The binder covered a helical surface of phage antitermination protein Q from Comamonadaceae. Along this surface, a charged and polar region gave way to a stretch rich in nonpolar and aromatic side chains.

Target sequence, possibly a single domain: MARLDWVHSRLKNWERWHCQQRAGGLGFATQSVFLNEFPGADRVSRIPIDEVEASITNDAVEALKAPRPVLYQTLYLVYPLGLGPTGAAKRIGCHTSNIHANLGVADRVLAAWFTERAEKQARLRADVQAAYARVRGFST

Starting 64-residue minibinder: MSEIERLKKRLKRIAQNKKFKKVVYILGYILYKLADENDSELKKETFTELDEMLDELEEIIKKQ

Computed backbone of the complex, before any changes:
């Protein structure tokens, strides 16, 4: 099953967001207590992180946890934990082909989740715009 | 107090002014939809917009 490039891009942004949080949570200020610079630490990805997009992707992945726990586990192993398909397969106790299949299915489930969210957002934005129009009508 | 309850109280104060009946209904419907919404980013964005609109209505009331 072919991967969806746009879902993969969102998952990569989500992965970078997780890695940023781990680096920030390591307490690098502790190393400065030794009065030495923190040498050679590459704690930050050079690719910009869209923090709002990452938060939305996190909500989508977390929504998988209860109904699709194997997909959830696969996503965490492959993206934030950075395992290849072979490493993820060993960790789950399945064949590498199952990891590829899980990723393809996860892409479709996440795509549906993102689409439903976008439709919900569009409906809410229409209601908000109608409200703004009425509010501004009183200013005249 | 939750953001929903806070916004409901602001809306109730404005609802005392009869000329705002239609906009109060629309804002109340938006709050109703948010009460069951689990999407945190969508809620944050909309709460901000509701506060802005309520601020504008309060300013209109002050000018009367």
């Amino acid at each position: 099953m072919a991967r969806l490039d746009w879902v993969h891009s969102r998952l990569k942004n989500w992965e970078r967001w997780h890695c940023q949080q781990r680096a920030g949570g390591l307490g690098f200020a502790t190393q400065s207590v030794f009065l030495n610079e923190f040498p050679g630490a590459d704690r930050v990805s050079r690719i910009p992180i869209d923090e709002v997009e990452a938060s939305i992707t996190n909500d989508a992945v977390e929504a998988l946890k209860a109904p699709r726990p194997v997909l959830y586990q696969t996503l965490y192993l492959v993206y934030p934990l950075g395992l290849g398909p072979t490493g993820a397969a060993k960790r789950i106790g399945c064949h590498t082909s199952n990891i590829h299949a899980n990723l393809g299915v996860a892409d479709r489930v996440l795509a549906a989740w993102f689409t439903e969210r976008a439709e919900k957002q569009a409906r809410l934005r229409a209601d908000v715009q109608a409200a703004y129009a009425r509010v501004r009508g009183f200013s005249t | 107090m939750s953001e929903i309850e806070r916004l409901k109280k602001r809306l109730k104060r404005i609802a005392q002014n009869k000329k705002f009946k239609k906009v109060v209904y629309i804002l109340g419907y938006i709050l109703y939809k948010l009460a069951d919404e689990n999407d945190s980013e969508l809620k944050k964005e909309t709460f901000t917009e509701l506060d802005e609109m309520l601020d504008e209505l309060e300013e209109i009331i002050k000018k009367q």

Binder helices 2 and 3 lay along the target from Leu124 to Phe138, while the loop between them and the start of helix 3 faced target Ser55, Asp59, Arg117 and Lys120. All structures, and all verdicts on binding, came from computation rather than measurement. Each trial made replacements in the parent, the best design up to that point.

## Trial 1: positions 20 and 22

The replacements p.Phe20Leu and p.Lys22Gln were predicted to be neutral, and the parent was kept. Leucine rested against target Phe138 as phenylalanine had. Glutamine exchanged a like-charge approach to target Arg134 for a hydrogen bond, but this seemingly favorable chemistry brought the pair no net advantage.

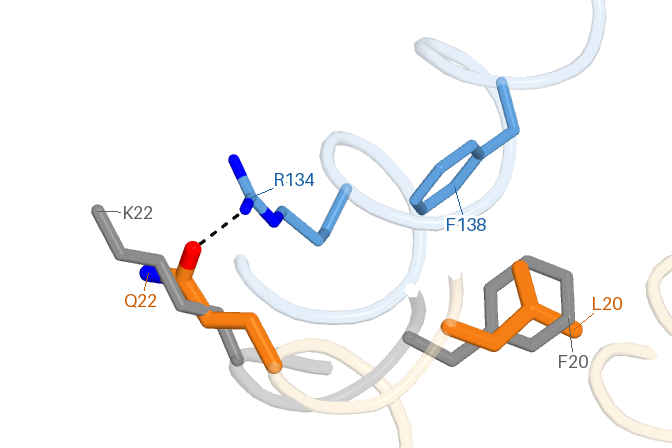
p.Lys22Gln and p.Phe20Leu beside target Arg134 and Phe138, with old side chains gray, new ones orange and target residues blue. Dashes in these pictures mark polar contacts in a single prediction; the text counts only contacts that most of the models share.

## Trial 2: positions 41 and 53

With p.Glu41Asn and p.Met53Glu, predicted affinity was far lower. The variant could not be placed reliably on the target. In the parent, Glu41 hydrogen-bonded to target Ser55, and Met53 lay against target Ala131, Tyr132 and Val135. Putting a charge into that largely nonpolar patch may have been costly, as may shortening residue 41.

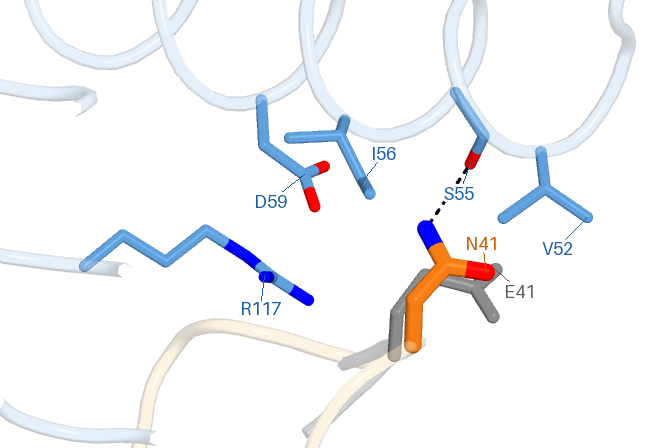
p.Glu41Asn with target Val52, Ser55, Ile56 and Asp59.

## Trial 3: positions 49 and 52

The variant carrying p.Glu49Ala and p.Glu52Asp outperformed the parent in silico and took its place. Binder Glu49 had formed a salt bridge with target Arg125 and leaned on target Val128 and Tyr132, while Glu52 had hydrogen-bonded to that tyrosine. Both shorter side chains only grazed the target, so the contacts did not explain the gain. Removing a carboxylate from beside a nonpolar surface possibly helped.

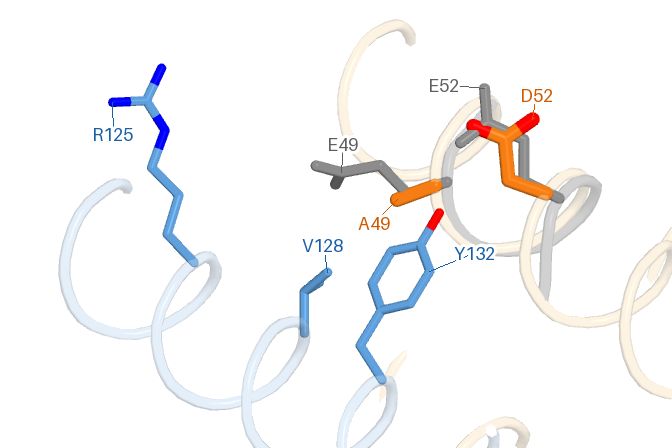
p.Glu49Ala and p.Glu52Asp near target Arg125, Val128 and Tyr132.

## Trial 4: positions 38 and 53

Together, p.Asn38Phe and p.Met53Tyr were predicted to be strongly deleterious. No dependable model of the complex emerged. A rigid tyrosine ring may have fitted poorly where flexible methionine had met target Ala131, Tyr132 and Val135. Binder Asn38 had lacked a stable target contact, but phenylalanine there could have disturbed the loop.

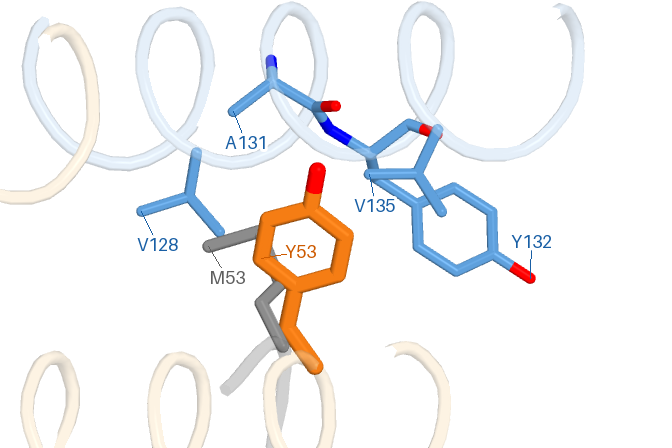
p.Met53Tyr with target Val128, Ala131, Tyr132 and Val135.

## Trial 5: positions 45 and 53

Predicted affinity was lower with p.Glu45Trp and p.Met53Ala. Tryptophan spread over target Gln121, Leu124 and Arg125, but gave up glutamate's hydrogen bond to the first and salt bridge to the last. Alanine met target Tyr132, adding a backbone hydrogen bond, yet no longer reached Ala131 or Val135. The new contacts apparently did not make up for the losses.

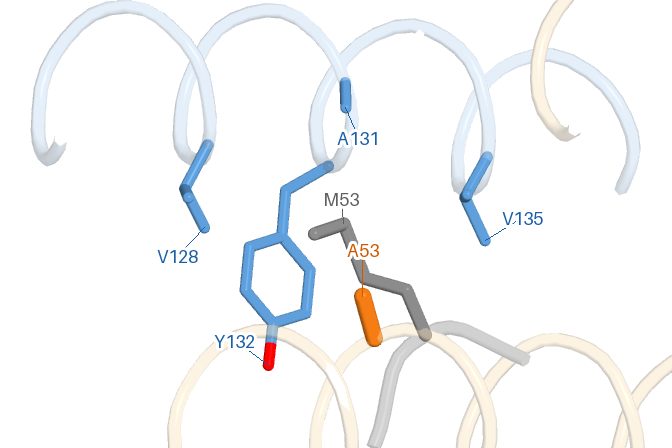
p.Met53Ala beside target Ala131, Tyr132 and Val135.

## Trial 6: positions 26 and 46

The pair p.Ile26Gln and p.Thr46Val was predicted to be beneficial, and this variant became the parent. Glutamine kept isoleucine's packing against target Ala131 and Arg134 and added a hydrogen bond to the arginine. Valine, shaped like threonine but with a methyl in place of the hydroxyl, touched target Val128 as well as Leu124. Each suited its surroundings, and either could have supplied the gain.

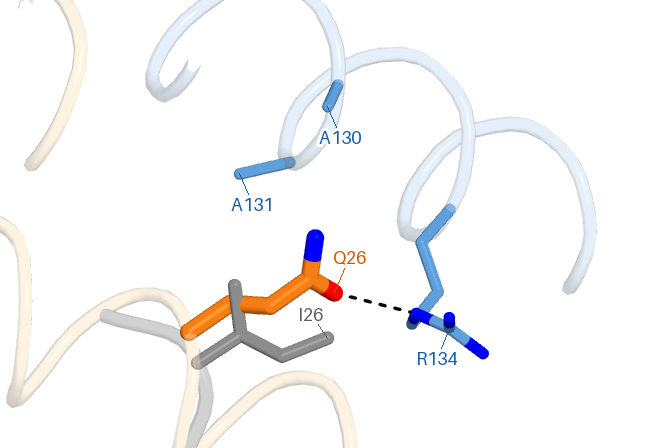
p.Ile26Gln beside target Ala130, Ala131 and Arg134.

## Trial 7: positions 19 and 22

Introducing p.Lys19Gln and p.Lys22Gly left predicted affinity about the same, so the parent stayed. The lysines had lain against target Phe138 and Arg134, respectively, whereas their successors scarcely reached them. Together with trial 1, this suggested that the contacts of these lysines contributed little.

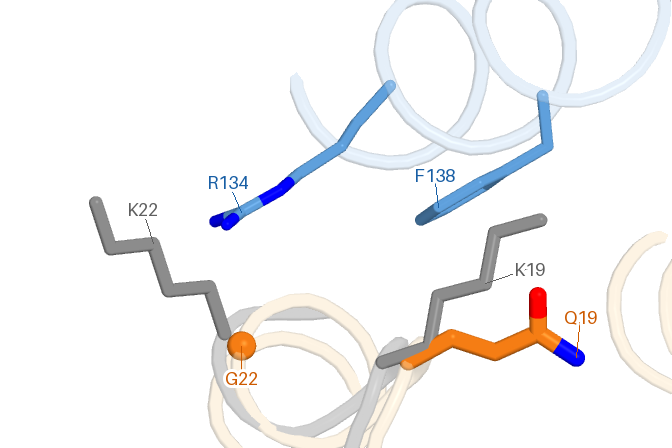
p.Lys22Gly and p.Lys19Gln near target Arg134 and Phe138.

## Trial 8: positions 26 and 53

With p.Gln26Tyr and p.Met53Val, the design matched the parent in silico and was not adopted. Tyrosine hydrogen-bonded to target Asp127 instead of Arg134, and its ring covered target Ala130 and Ala131. Valine retained only target Tyr132 among methionine's partners. A gain may have offset a loss, or both replacements may simply have been tolerated.

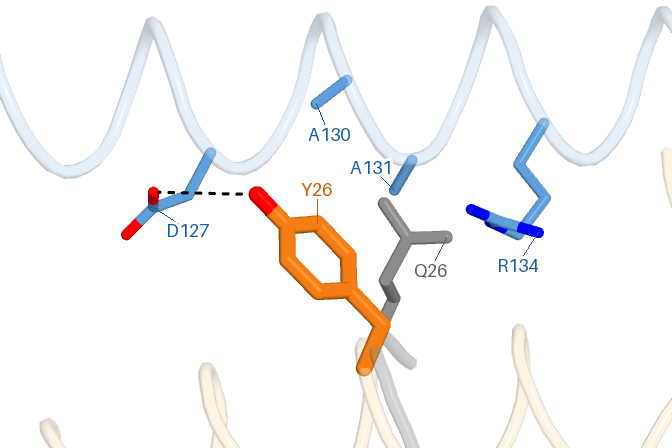
p.Gln26Tyr with target Asp127, Ala130, Ala131 and Arg134.

## Trial 9: positions 34 and 37

Predicted affinity was higher with p.Leu34Ala and p.Glu37Arg, and both were carried into the next parent. Residue 34 only brushed target Leu124 before and after. In the loop, glutamate's hydrogen bond to target Gln121 gave way to arginine packing against target Trp113 and Arg117, and binder Lys33 gained a backbone hydrogen bond to target Lys120. Arginine's long chain and flat guanidinium group can lie against aromatic rings and even other arginines, making it the likelier contributor, although it was not tested alone.

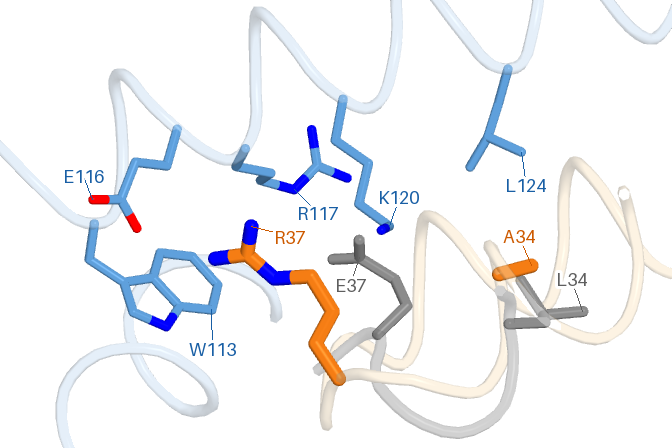
p.Glu37Arg and p.Leu34Ala near target Trp113, Arg117 and Leu124, with the old binder superimposed on the new pose.

## Trial 10: positions 38 and 40

A variant with p.Asn38Asp and p.Ser40Ala underperformed severely in silico. Binder Ser40 had hydrogen-bonded to target Ser55 and Asp59, whereas alanine, lacking the hydroxyl, made no lasting contact. Aspartate at 38 brought a negative charge close to target Asp59. Lost bonds and repulsion could both have unsettled the loop, where Arg37 lost its contact with target Arg117.

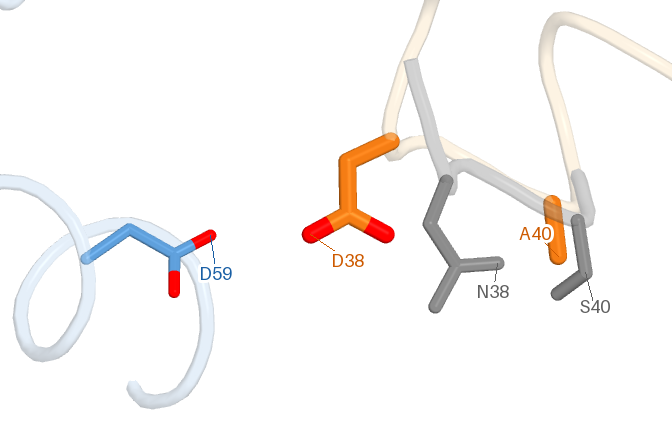
p.Ser40Ala and p.Asn38Asp near target Asp59, with the old binder superimposed on the new pose.

## Trial 11: positions 26 and 37

The combination of p.Gln26Met and p.Arg37Glu was predicted to be deleterious. Methionine lay against target Ala130, Ala131 and Arg134 but lost glutamine's hydrogen bond. Glutamate returned to target Gln121, abandoning arginine's packing on target Trp113 and Arg117. Each replacement thus undid a contact acquired in an earlier improvement, and their effects could not be separated.

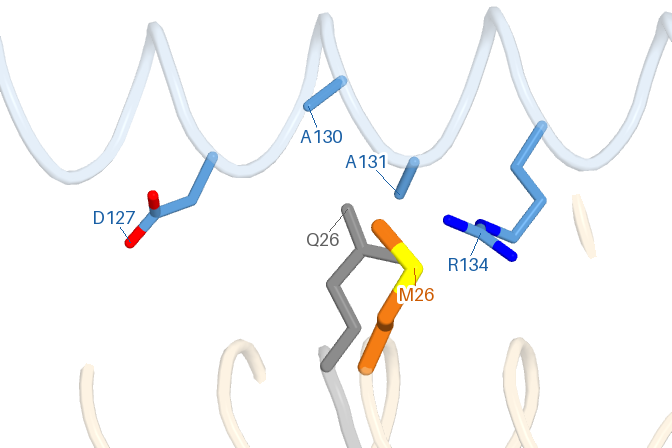
p.Gln26Met with target Ala130, Ala131 and Arg134.

## Trial 12: positions 26 and 49

Predicted affinity was much lower with p.Gln26Ala and p.Ala49Phe. Alanine at 26 lost the hydrogen bond to target Arg134 and hardly reached target Ala131. Phenylalanine pressed against target Val128 and Tyr132, while binder Met53 lost contact with target Ala131. The ring may have crowded the interface, just as truncating residue 26 may have left a gap.

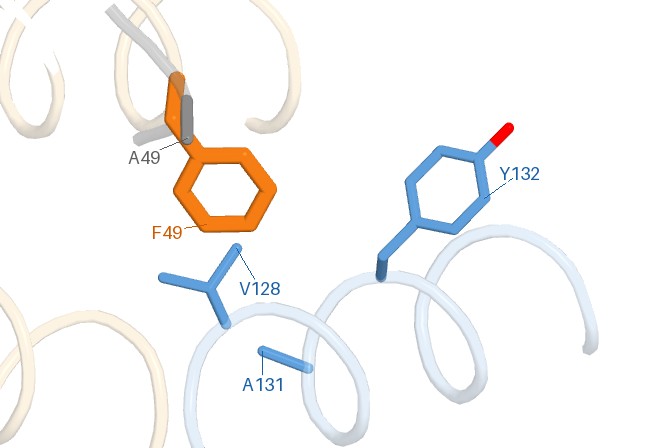
p.Ala49Phe with target Val128, Ala131 and Tyr132.

## Trial 13: positions 20 and 38

The replacements p.Phe20Gln and p.Asn38Asp left the design well behind the parent in silico. Polar glutamine largely gave up the contact with target Phe138 that both phenylalanine and leucine had made, suggesting a preference for a nonpolar partner. Aspartate found no consistent contact, and nearby binder Asp36 and Arg37 lost their interactions with target Lys120 and Arg117, respectively, as in trial 10.

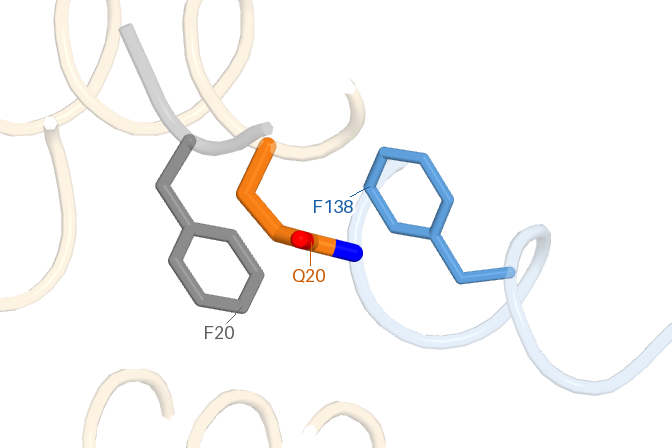
p.Phe20Gln beside target Phe138.

## Trial 14: positions 22 and 41

Pairing p.Lys22Arg with p.Glu41Asn was predicted to be highly deleterious. Arginine brought its positive charge close to target Arg134. Asparagine hydrogen-bonded to target Ser55 and Asp59 and still touched Ile56, but lost glutamate's packing against target Val52 and Ser55. Binder Ser40 also lost its bond to target Ser55. Since Asn41 appeared in trial 2 as well, its shorter reach was suspect, though repulsion at 22 could have contributed.

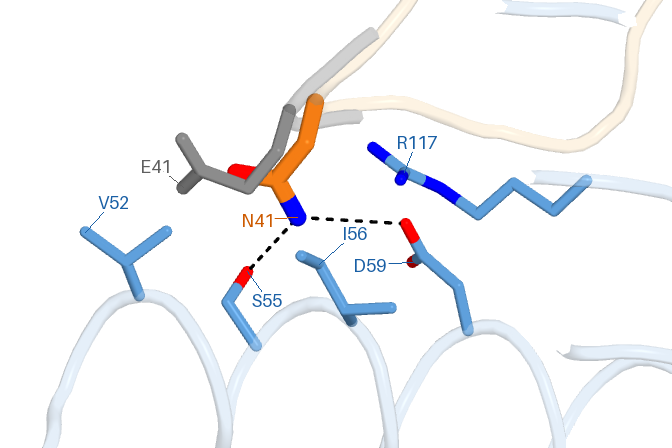
p.Glu41Asn among target Val52, Ser55, Ile56 and Asp59.

## Trial 15: positions 23 and 33

With p.Val23Lys and p.Lys33Leu, the variant underperformed by a wide margin in silico. Its position on the target was too uncertain to assign contacts. Binder Val23 had nestled against target Arg134 and Phe138, a plausibly poor setting for a positive charge. Leucine could not have reproduced the salt bridge from binder Lys33 to target Asp127.

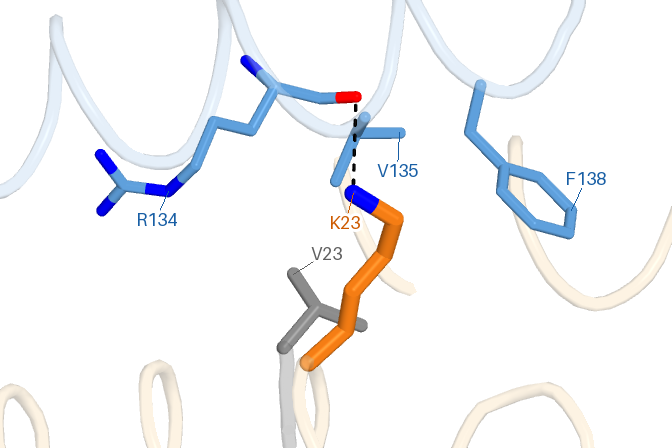
p.Val23Lys with target Arg134, Val135 and Phe138.

## Trial 16: positions 36 and 39

For p.Asp36Ala with p.Asp39Asn, predicted affinity was lower. The aspartates had formed salt bridges with target Lys120 and Arg117, respectively, and neither uncharged successor held a firm contact. Removing the charge at 39 also ended its like-charge approach to target Asp59, but the lost attractions seemed to matter more.

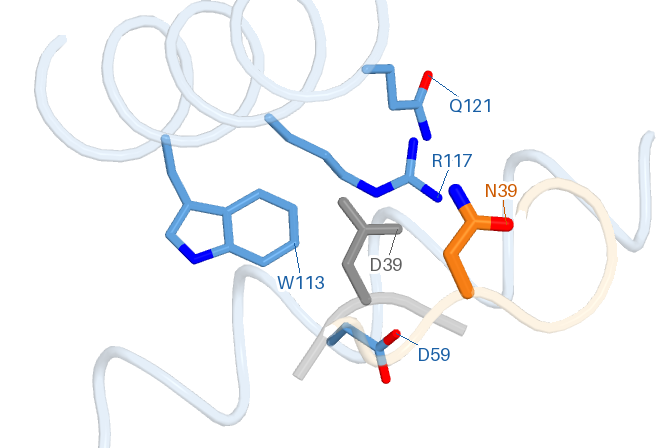
p.Asp39Asn near target Asp59, Arg117 and Gln121.

## Trial 17: positions 37 and 38

The variant bearing p.Arg37Glu and p.Asn38Asp underperformed in silico. Glutamate again traded packing on target Trp113 and Arg117 for a hydrogen bond to target Gln121, while Asp38 had no regular partner. Binder residues 36 to 39 were now all acidic, which may have strained the loop or repelled target Asp59.

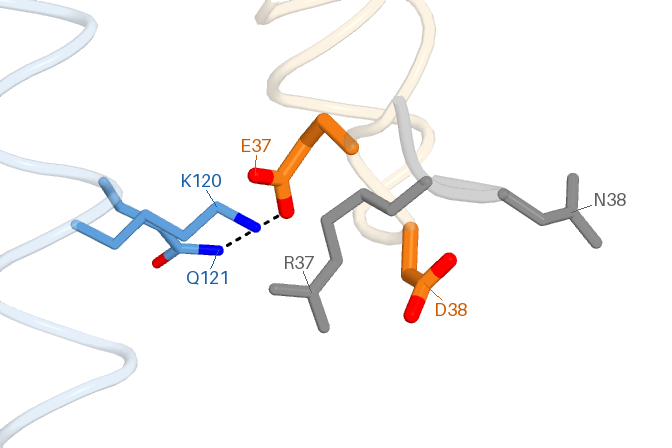
p.Arg37Glu and p.Asn38Asp near target Lys120 and Gln121, with the old binder superimposed on the new pose.

## The resulting design

The best design came from trial 9 and carried p.Ile26Gln, p.Leu34Ala, p.Glu37Arg, p.Thr46Val, p.Glu49Ala and p.Glu52Asp. It far outperformed the starting design in silico, and its interface was modelled with confidence.

Final sequence: MSEIERLKKRLKRIAQNKKFKKVVYQLGYILYKAADRNDSELKKEVFTALDDMLDELEEIIKKQ

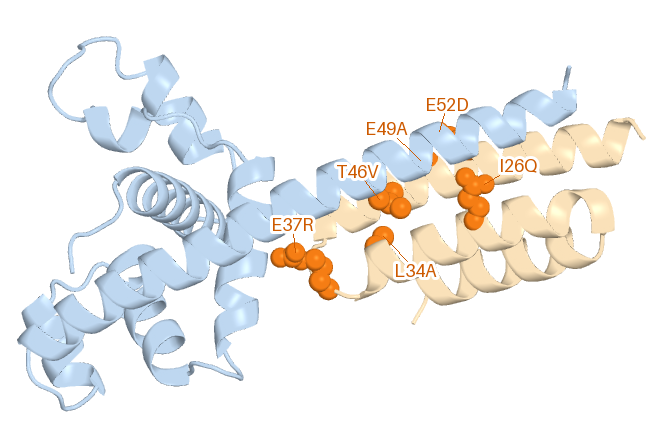
The final complex, with the target pale blue, the binder pale orange and side chains that differ from the start as orange spheres.

Because replacements came in pairs, preferences at single positions remained inferences. Along the binder helices, the predictions favored nonpolar side chains at 20 and 23 against target Phe138, valine at 46 against target Leu124, and methionine, or perhaps valine, at 53 against target Tyr132. Binder Ile30, Leu42, Leu57 and Ile60 added packing but were never varied. Position 26 did best with a side chain able both to pack and to hydrogen-bond, and position 49 with a small one.

At the polar end, the predictions favored Arg37 against target Trp113, Ser40 and Glu41 near target Ser55, and the salt bridges from binder Lys33, Asp36, Asp39 and Glu45 to target Asp127, Lys120, Arg117 and Arg125, respectively. They argued against aspartate at 38, asparagine at 41, an aromatic ring at 49, glutamate, tyrosine or alanine at 53, and positive charge pressed against target Arg134.